# Designing a nanobody against a GyrI-like protein

The target is a GyrI-like domain-containing protein from an unclassified Paenibacillus.

Target sequence: MQEPSIQEVTRPAMSAIVMKVPCSGDEVRKAWRELQPRIAGLDGVNREQGFVFVPEWQWADGVKDLWVGVEVAPDIPRQNVPAGAELLALPARTYATVRAQGNRQQMYEAYDALGAWFRDTGRVRDVSEGSFSLEANSLQPVNPFDIPADEIDEFDFHIYAPIRA

Starting nanobody, 118 residues: EVQLVESGGGLVQPGGSLRLSCAASGYTSRIDIMGWYRQAPGKGREFVAAISYGGKANYADSVKGRFTISRDNSKNTVYLQMNSLRAEDTAVYYCAAKAVGLMASDYWGQGTQVTVSS

Predicted structure:
């Protein structure tokens, strides 16, 4: 089994239509399901990926909230944001990233490798308010939002952890 | 896979002390809260104490002032110092951890027995 490879990348600013939920995989999946019909006809939606946004500023005291949603064009009309959702805007930012691809154990190893990378390099996560880590999930061939957390064992997503400038 | 391994349980007299430990392995970089629950025979599992990654602790009212939870993030280990033990503290103590993200869920250890009797 190959060890996960950590890279530093700069992502451009992004906009997303998201729902804020309690920190629970079941709540994320429920919100994803509720969101899909509300955005089905919208232009400017990246339908290849689903994102989970993890609030880095909450980490120290316990993460209470997650945001789940889809990346959208920055000029999407405000009236197109459905009821119960909000528009999340993130600045351009440098992240440490790793691809989590394979079974559940390989997914765990990718996360642990990313954590070890910060420890080993001395780089510091950006935990300032408004800083998110991202889980950028491919929706094909397996859509992880459609499978209960205790049943899913096939993953293909990228983890982005923000690095303090 | 996530593993939570408890140790430190045993038999102790009323007024005595015990220190429980729980070491986590696998997926540990995604665990933000660790804690302890307990279950006495014939009863439901009840919250005892929890501690966040940054050291913020919360306690059940029944244990405040007697129990102290602490955490060593470099070892992915949580501890429960139990002082002034009473017969009603007798239970199986379970380590618990909460993960974040799409896979956010509760994870549980196998439990360690604490018995307080004269």
């Amino acid at each position: 089994m190959q060890e996960p490879s950590i890279q530093e990348v700069t992502r451009p600013a992004m906009s997303a239509i998201v729902m804020k939920v309690p920190c629970s995989g079941d709540e994320v999946r429920k919100a994803w399901r509720e969101l899909q019909p509300r955005i089905a006809g919208l232009d400017g939606v990246n339908r290849e990926q689903g994102f989970v946004f993890v609030p880095e500023w909450q980490w120290a005291d316990g993460v209470k909230d997650l945001w789940v949603g889809v990346e959208v064009a920055p000029d999407i009309p405000r009236q197109n944001v459905p009821a119960g959702a909000e528009l999340l805007a993130l600045p351009a930012r440098t992240y440490a990233t790793v691809r989590a691809q394979g079974n559940r154990q390989q997914m765990y190893e990718a996360y642990d490798a990313l954590g070890a990378w910060f420890r080993d390099t001395g780089r510091v996560r950006d935990v300032s308010e408004g800083s998110f880590s991202l889980e950028a999930n491919s929706l094909q061939p397996v859509n992880p939002f459609d499978i209960p957390a205790d049943e899913i064992d096939e993953f293909d997503f990228h983890i982005y952890a923000p690095i303090r400038a | 896979e996530v593993q939570l391994v408890e140790s430190g349980g045993g038999l102790v007299q009323p007024g005595g002390s015990l220190r429980l430990s729980c070491a986590a392995s696998g997926y540990t970089s995604r665990i933000d809260i660790m804690g302890w629950y307990r279950q006495a025979p014939g009863k439901g599992r009840e919250f005892v104490a929890a501690i966040s990654y940054g050291g913020k602790a919360n306690y059940a009212d029944s244990v405040k002032g007697r129990f102290t939870i602490s955490r060593d993030n470099s070892k992915n280990t949580v501890y429960l110092q139990m002082n002034s033990l009473r017969a009603e503290d007798t239970a199986v103590y379970y380590c618990a951890a909460k993960a974040v993200g799409l896979m956010a869920s509760d994870y549980w250890g196998q439990g360690t027995q604490v018995t307080v009797s004269s």

The site has three parts. A target helix bearing Y108, Y111 and D112 meets the nanobody's CDR1. The target stretch from W59 to V63 touches all three CDRs. A largely hydrophobic pocket, lined by target V52, P144, F145, I152 and F155 alongside the acidic E135, receives CDR3.

Numbering is sequential along each chain and follows no antibody scheme. Every structure, gain and loss described here is computed rather than measured. Each mutant is built on, and compared with, the incumbent: the best design so far.

## S29→L

Let's talk about S29→L in CDR1. It is predicted to hurt binding. Serine hydrogen-bonds to target D112 and the backbone of Y111, whereas leucine only rests against Y111. Losing polar contacts with no polar replacement probably explains the cost, and the starting design stays.

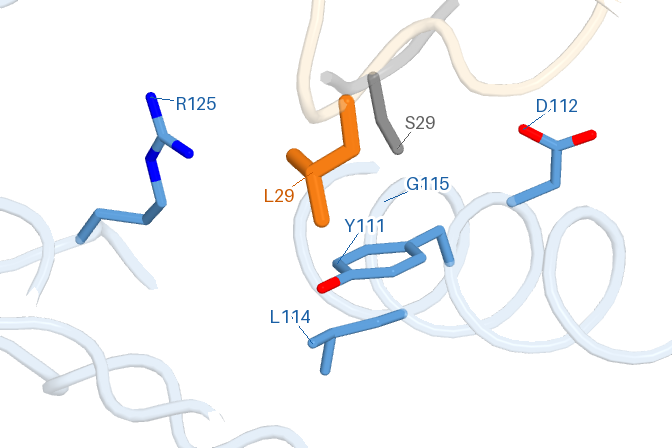
S29→L beside target Y111, D112 and R125, with the old side chain gray, the new one orange and target residues blue. Here and below, any dashes link polar atoms that lie close in one sampled model; a bond that most other predictions lack is treated as absent in the text.

## L102→Y and M103→L

For this CDR3 mutant, the computed result is a large loss. Binder L102 fits among target V28, R29, V52, P144 and F145. Of these packing partners, tyrosine keeps only V52, adding E135, N137 and F157. Leucine at 103 trades target I152 for M107. Poorer pocket packing is a plausible cause, though the swaps are not separated.

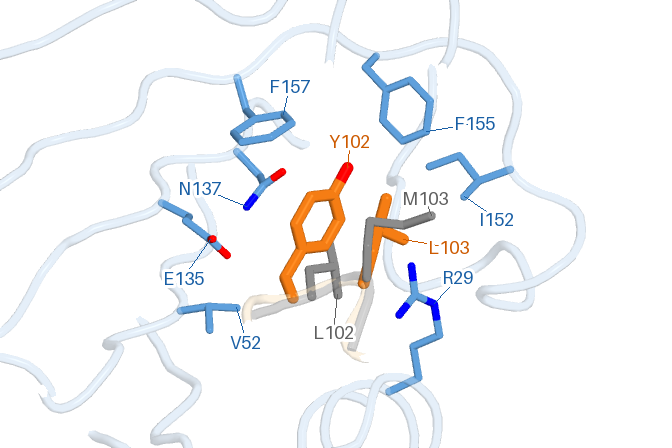
L102→Y and M103→L with target R29, V52, E135 and F155.

## S29→D

Taken on its own, S29→D appears to favor binding in the model. Aspartate, like leucine, gives up serine's side-chain hydrogen bonds and lies against target Y111, but it also forms a salt bridge with target R125. That charge pair seems to repay the loss, even as binder R30 loses its bridge to target E135. This mutant becomes the incumbent.

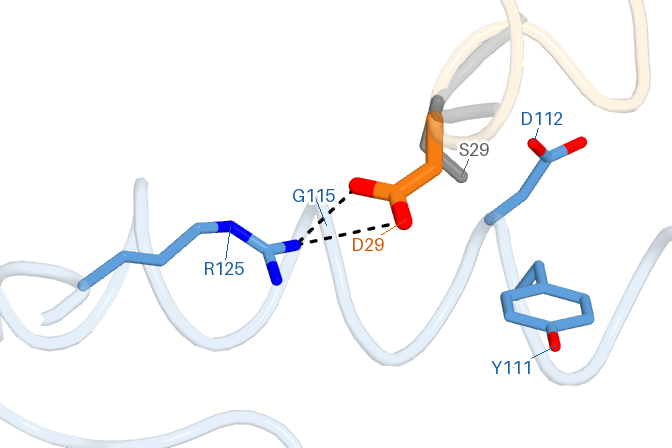
S29→D with target Y111, D112, G115 and R125.

## I31→G and S52→Y

With I31→G and S52→Y in place, the binder is predicted to fall far below the incumbent. In CDR1, I31 only grazes target W59. In CDR2, S52 hydrogen-bonds to the backbone of target A60 and touches D61. The mutant cannot be placed reliably, so a loosened loop or a crowded tyrosine remains conjecture.

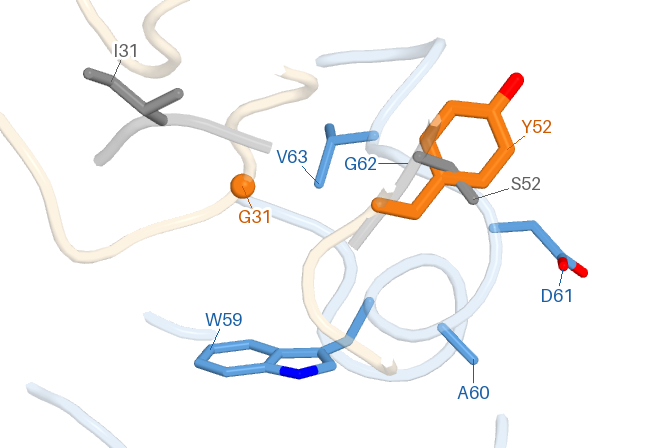
S52→Y and I31→G with target W59 through V63.

## Y53→S, L102→F, M103→D and A104→Y

Consider these four swaps together. They badly hurt predicted binding. Binder S53 replaces ring packing on target W59 with hydrogen bonds, and F102 leaves target P144 and F145 for I152, F155 and F157. Binder D103 exchanges hydrophobic contacts for a salt bridge to target R104, while Y104 loses the backbone bond to target G25 and bonds to E135. The new polar contacts apparently cannot make up for the original fit.

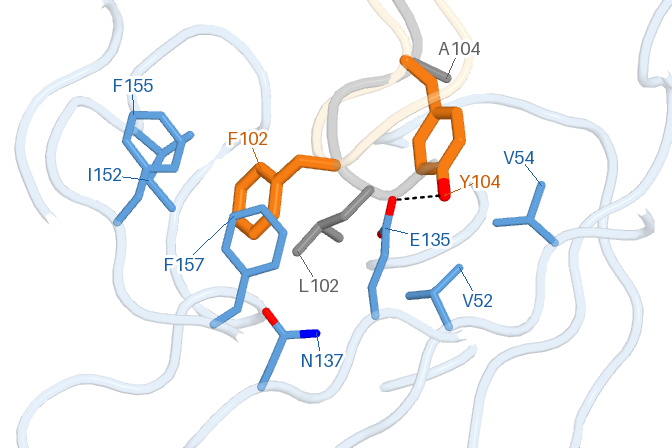
L102→F and A104→Y with target E135, I152, F155 and F157.

## D32→N and M103→L

Here the computed result is a gain, and both swaps carry forward. In CDR1, asparagine keeps the hydrogen bond to the backbone of target V63 and adds one to that of W59. Its amide can donate hydrogen bonds, which a charged aspartate cannot. Binder L103 again contacts target M107, A149 and F155. Either swap, or both, could be responsible.

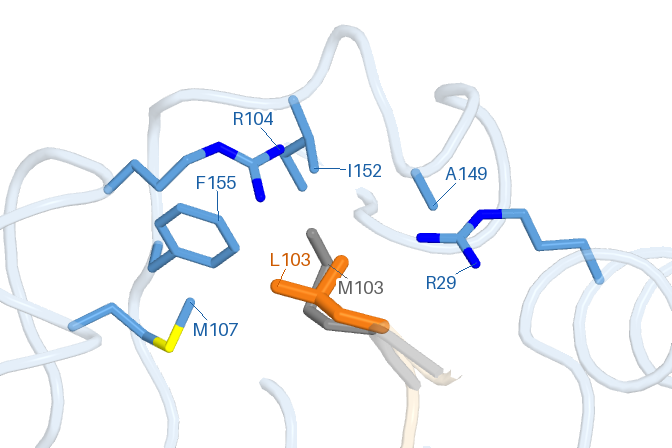
M103→L with target M107, A149, I152 and F155.

## R30→L, Y53→L, G54→M and A99→V

Taken together, these swaps strongly disfavor modelled binding. Binder L30 leaves target W59 for M107 and Y108, and its neighbor D29 switches its salt bridge from target R125 to R119. Binder M54 touches target A60 but loses glycine's backbone bond to it, perhaps because that bond needs glycine's flexibility. Contacts at binder 53 and 99 change little.

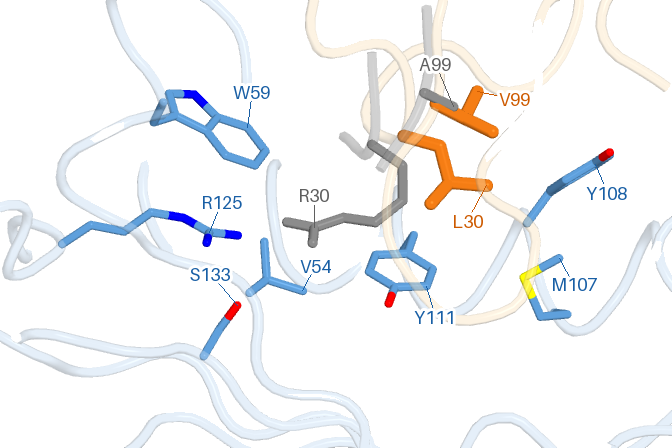
R30→L and A99→V with target W59, M107, Y108, Y111 and R125.

## N32→G and A99→Y

With N32→G and A99→Y, the binder is expected to underperform the incumbent by a wide margin. Glycine gives up the hydrogen bonds to target W59 and V63 and nearly all the packing there. Alanine 99 merely brushes target C23, and tyrosine finds no lasting partner. The missing amide is the likeliest explanation.

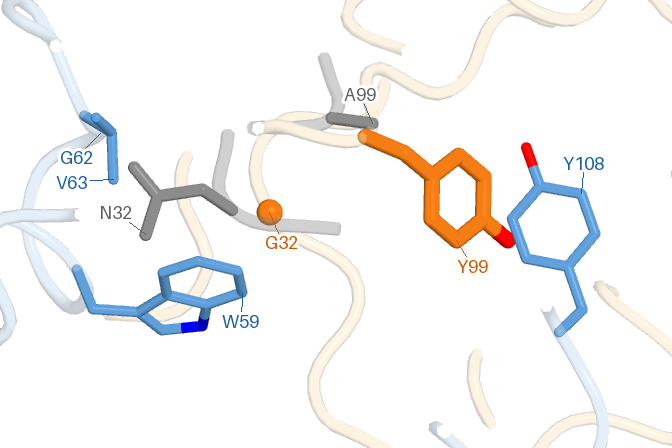
N32→G and A99→Y with target W59, G62, V63 and Y108.

## Y27→H, R30→M, S52→V and L103→I

Let's turn to four swaps spanning all three CDRs. They sharply weaken predicted binding. Binder Y27 lies across target M107, Y108 and Y111, but histidine only grazes D112. Binder M30 leaves target W59 and takes up that helix patch, while I103 trades target A149 for Y108. Valine at 52 lacks serine's hydroxyl, and both CDR2 hydrogen bonds to target A60 disappear, which probably contributes.

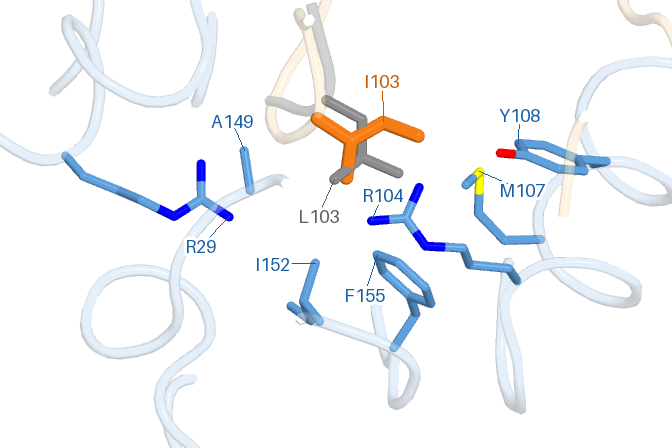
L103→I with target M107, Y108, A149 and F155.

## D29→S, K56→R, N58→E and L102→Y

The prediction for this mutant is a large loss. Restoring serine at 29 recovers its hydrogen bonds but removes the bridge to target R125. Tyrosine at 102 again loses target P144 and F145. In CDR2, R56 touches target D61 but approaches the like-charged K64, and position 58 still has no stable contact. The changes at 29 and 102 are the natural suspects.

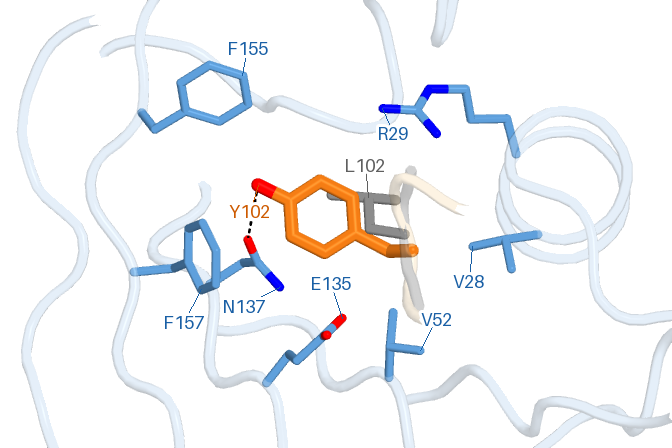
L102→Y with target R29, V52, E135 and F157.

## V100→L and L103→Y

As a pair, these swaps appear to disfavor binding in the model. Leucine at 100 keeps valine's partners, target C23, V54, W59 and V63. Tyrosine at 103 leaves target M107 and A149 to reach N137, P144, I152 and F157. Meanwhile binder N32 loses its bond to target W59, and binder R30 its packing on target Y111. Extra contacts in one place may be paid for elsewhere.

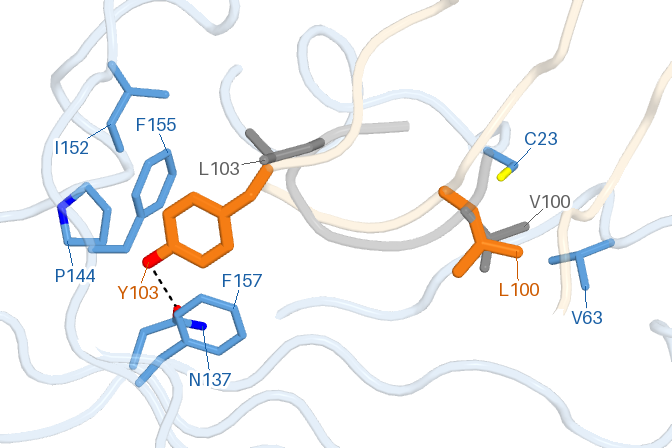
L103→Y and V100→L with target C23, V63, N137, P144 and F155.

## G26→H, I33→T, A99→R and L102→W

With these four swaps, the binder is predicted to outperform the incumbent, and all four carry forward. Tryptophan at 102 keeps leucine's packing on target R29, V52, P144 and F145 and extends it to E135, N137, I152, F155 and F157. Neither tyrosine nor phenylalanine spans the pocket this way.

Binder R99 reaches target Y108, where alanine only brushed C23. Binder H26 loses a faint contact with target D112, and T33 loosens the contact with target G62. Better pocket filling is an attractive explanation, but no mutant isolates it.

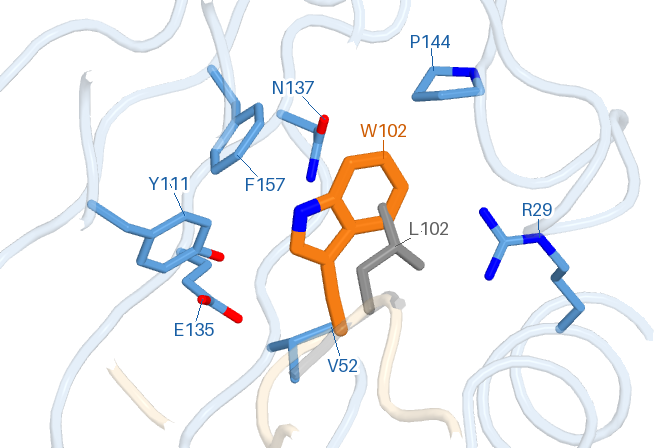
L102→W with target R29, V52, E135, N137, P144 and F157.

## Y27→L, R30→L, N32→E and A104→R

Now take these four swaps. They severely hurt predicted binding. In the incumbent, Y27 lies along target Q105, Y108 and E109, and R30 pairs with target E56. Binder N32 bonds to target W59 and V63, and A104 to target G25. No dependable structure emerges for the mutant, so we cannot tell which change matters most.

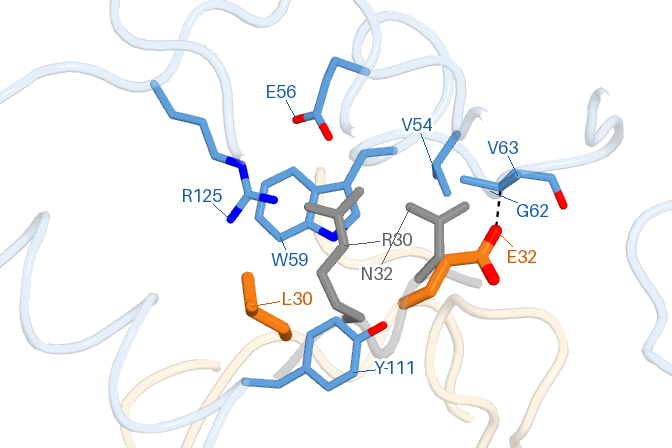
R30→L and N32→E with target E56, W59, V63 and Y111.

## Y27→H, Y53→F, G101→L and L103→P

The computed result is a large loss relative to the incumbent. The binder shifts, with H27 moving to target R119 and F53 barely reaching target W59. Leucine at 101 packs against target C23, V54, W59, V63 and L66, where glycine made only light contact, and proline at 103 loses target M107 and A149. Removing a glycine and adding a proline may distort CDR3.

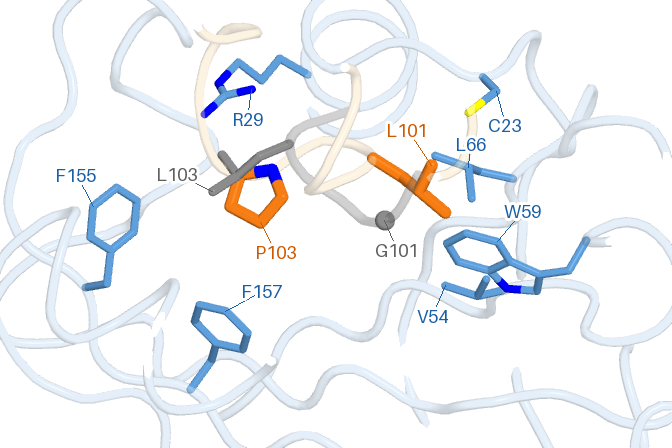
L103→P and G101→L with target C23, R29, V54, W59 and F155.

## Y53→K and K56→D

Together, these CDR2 swaps appear to reduce predicted binding greatly. Lysine at 53 only skims target W59, on which tyrosine rests. Position 56 exchanges a faint contact with target D61 for one with K64. The binder shifts, and its E1 and Y27 lose target Y108. The aromatic contact may help orient the whole nanobody.

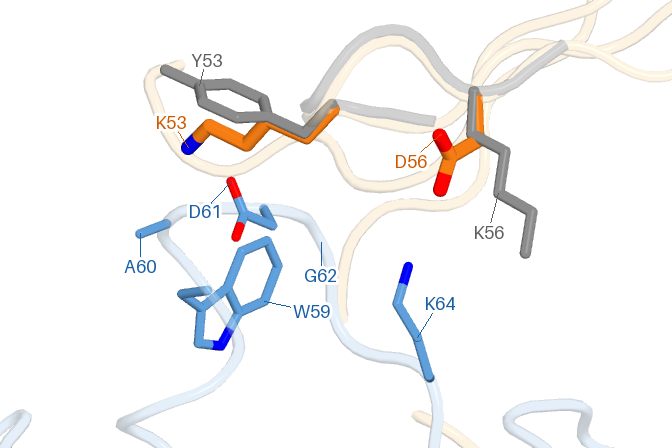
Y53→K and K56→D with target W59, D61 and K64, the old binder overlaid on the new pose.

## R30→E, K98→I, R99→V and Y107→K

With these swaps in place, the modelled binder trails far behind the incumbent. Glutamate at 30 loses the bridge to target E56 and the packing on W59. Binder I98 loses the bond to target C23, though V99 still touches target Y108. Binder K107 gives up a hydrogen bond to target Y108 and sits beside the positive R104. The pose shifts, plausibly in part from mismatched charges.

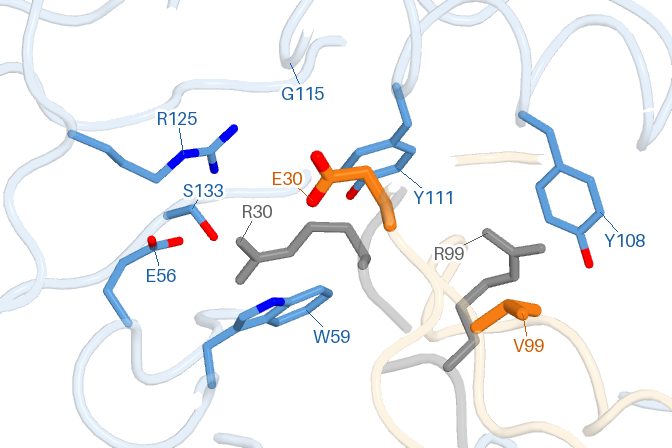
R30→E and R99→V with target E56, W59, Y108, Y111 and R125.

## N32→F and Y53→W

Let's talk about N32→F and Y53→W. They hurt predicted binding greatly. Phenylalanine loses asparagine's bonds to target W59 and V63 and finds no stable contact. Tryptophan leaves target W59 and just grazes A60 as the binder shifts. This surface may lack room for the larger rings.

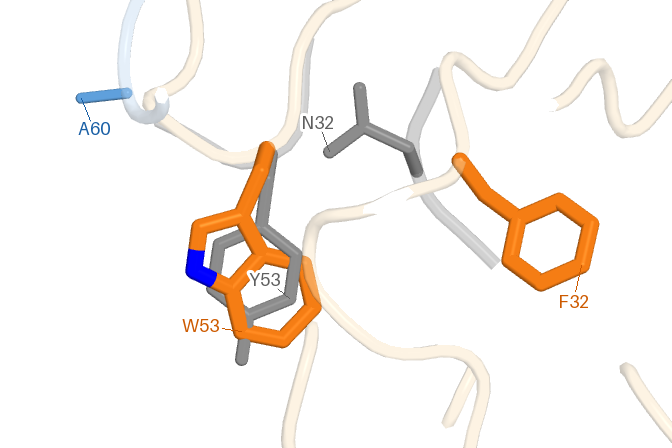
N32→F and Y53→W with target A60, the old binder overlaid on the new pose.

## What this target wants

The best design carries G26→H, S29→D, D32→N, I33→T, A99→R, L102→W and M103→L. It is predicted to bind far better than the start, with a confidently modelled interface.

Final sequence: EVQLVESGGGLVQPGGSLRLSCAASHYTDRINTMGWYRQAPGKGREFVAAISYGGKANYADSVKGRFTISRDNSKNTVYLQMNSLRAEDTAVYYCAAKRVGWLASDYWGQGTQVTVSS

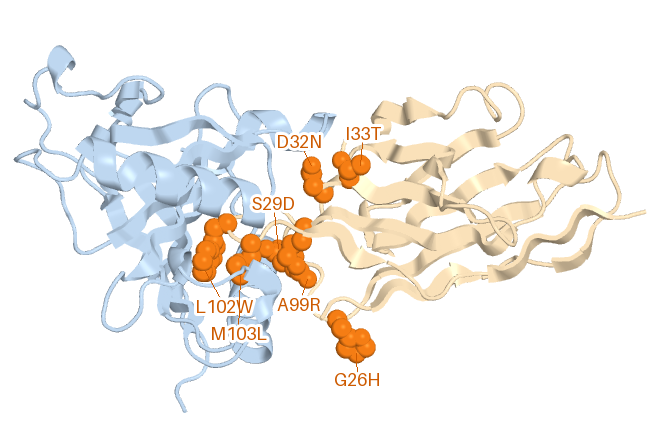
The final complex, with the target pale blue, the binder pale orange and side chains that differ from the start as orange spheres.

In the pocket, the predictions favor a hydrophobic CDR3, with tryptophan at 102 and leucine at 103 supported by the smaller V100, G101 and A104. Along the helix, they favor binder Y27 for packing and aspartate at 29 facing target R125, the only gain traced to a single swap. Around target E56 to V63, they favor binder R30 for charge pairing, N32, S52 and G54 for hydrogen bonds to the backbone, and Y53 against target W59.

The predictions disfavor leucine at binder 29. They also disfavor designs with tyrosine or phenylalanine at 102, a charge, proline or aromatic ring at 103, added bulk at 52 or 54, or the loss of Y27, R30, N32 or Y53. These latter warnings come from combined swaps, so each is less certain for any one position.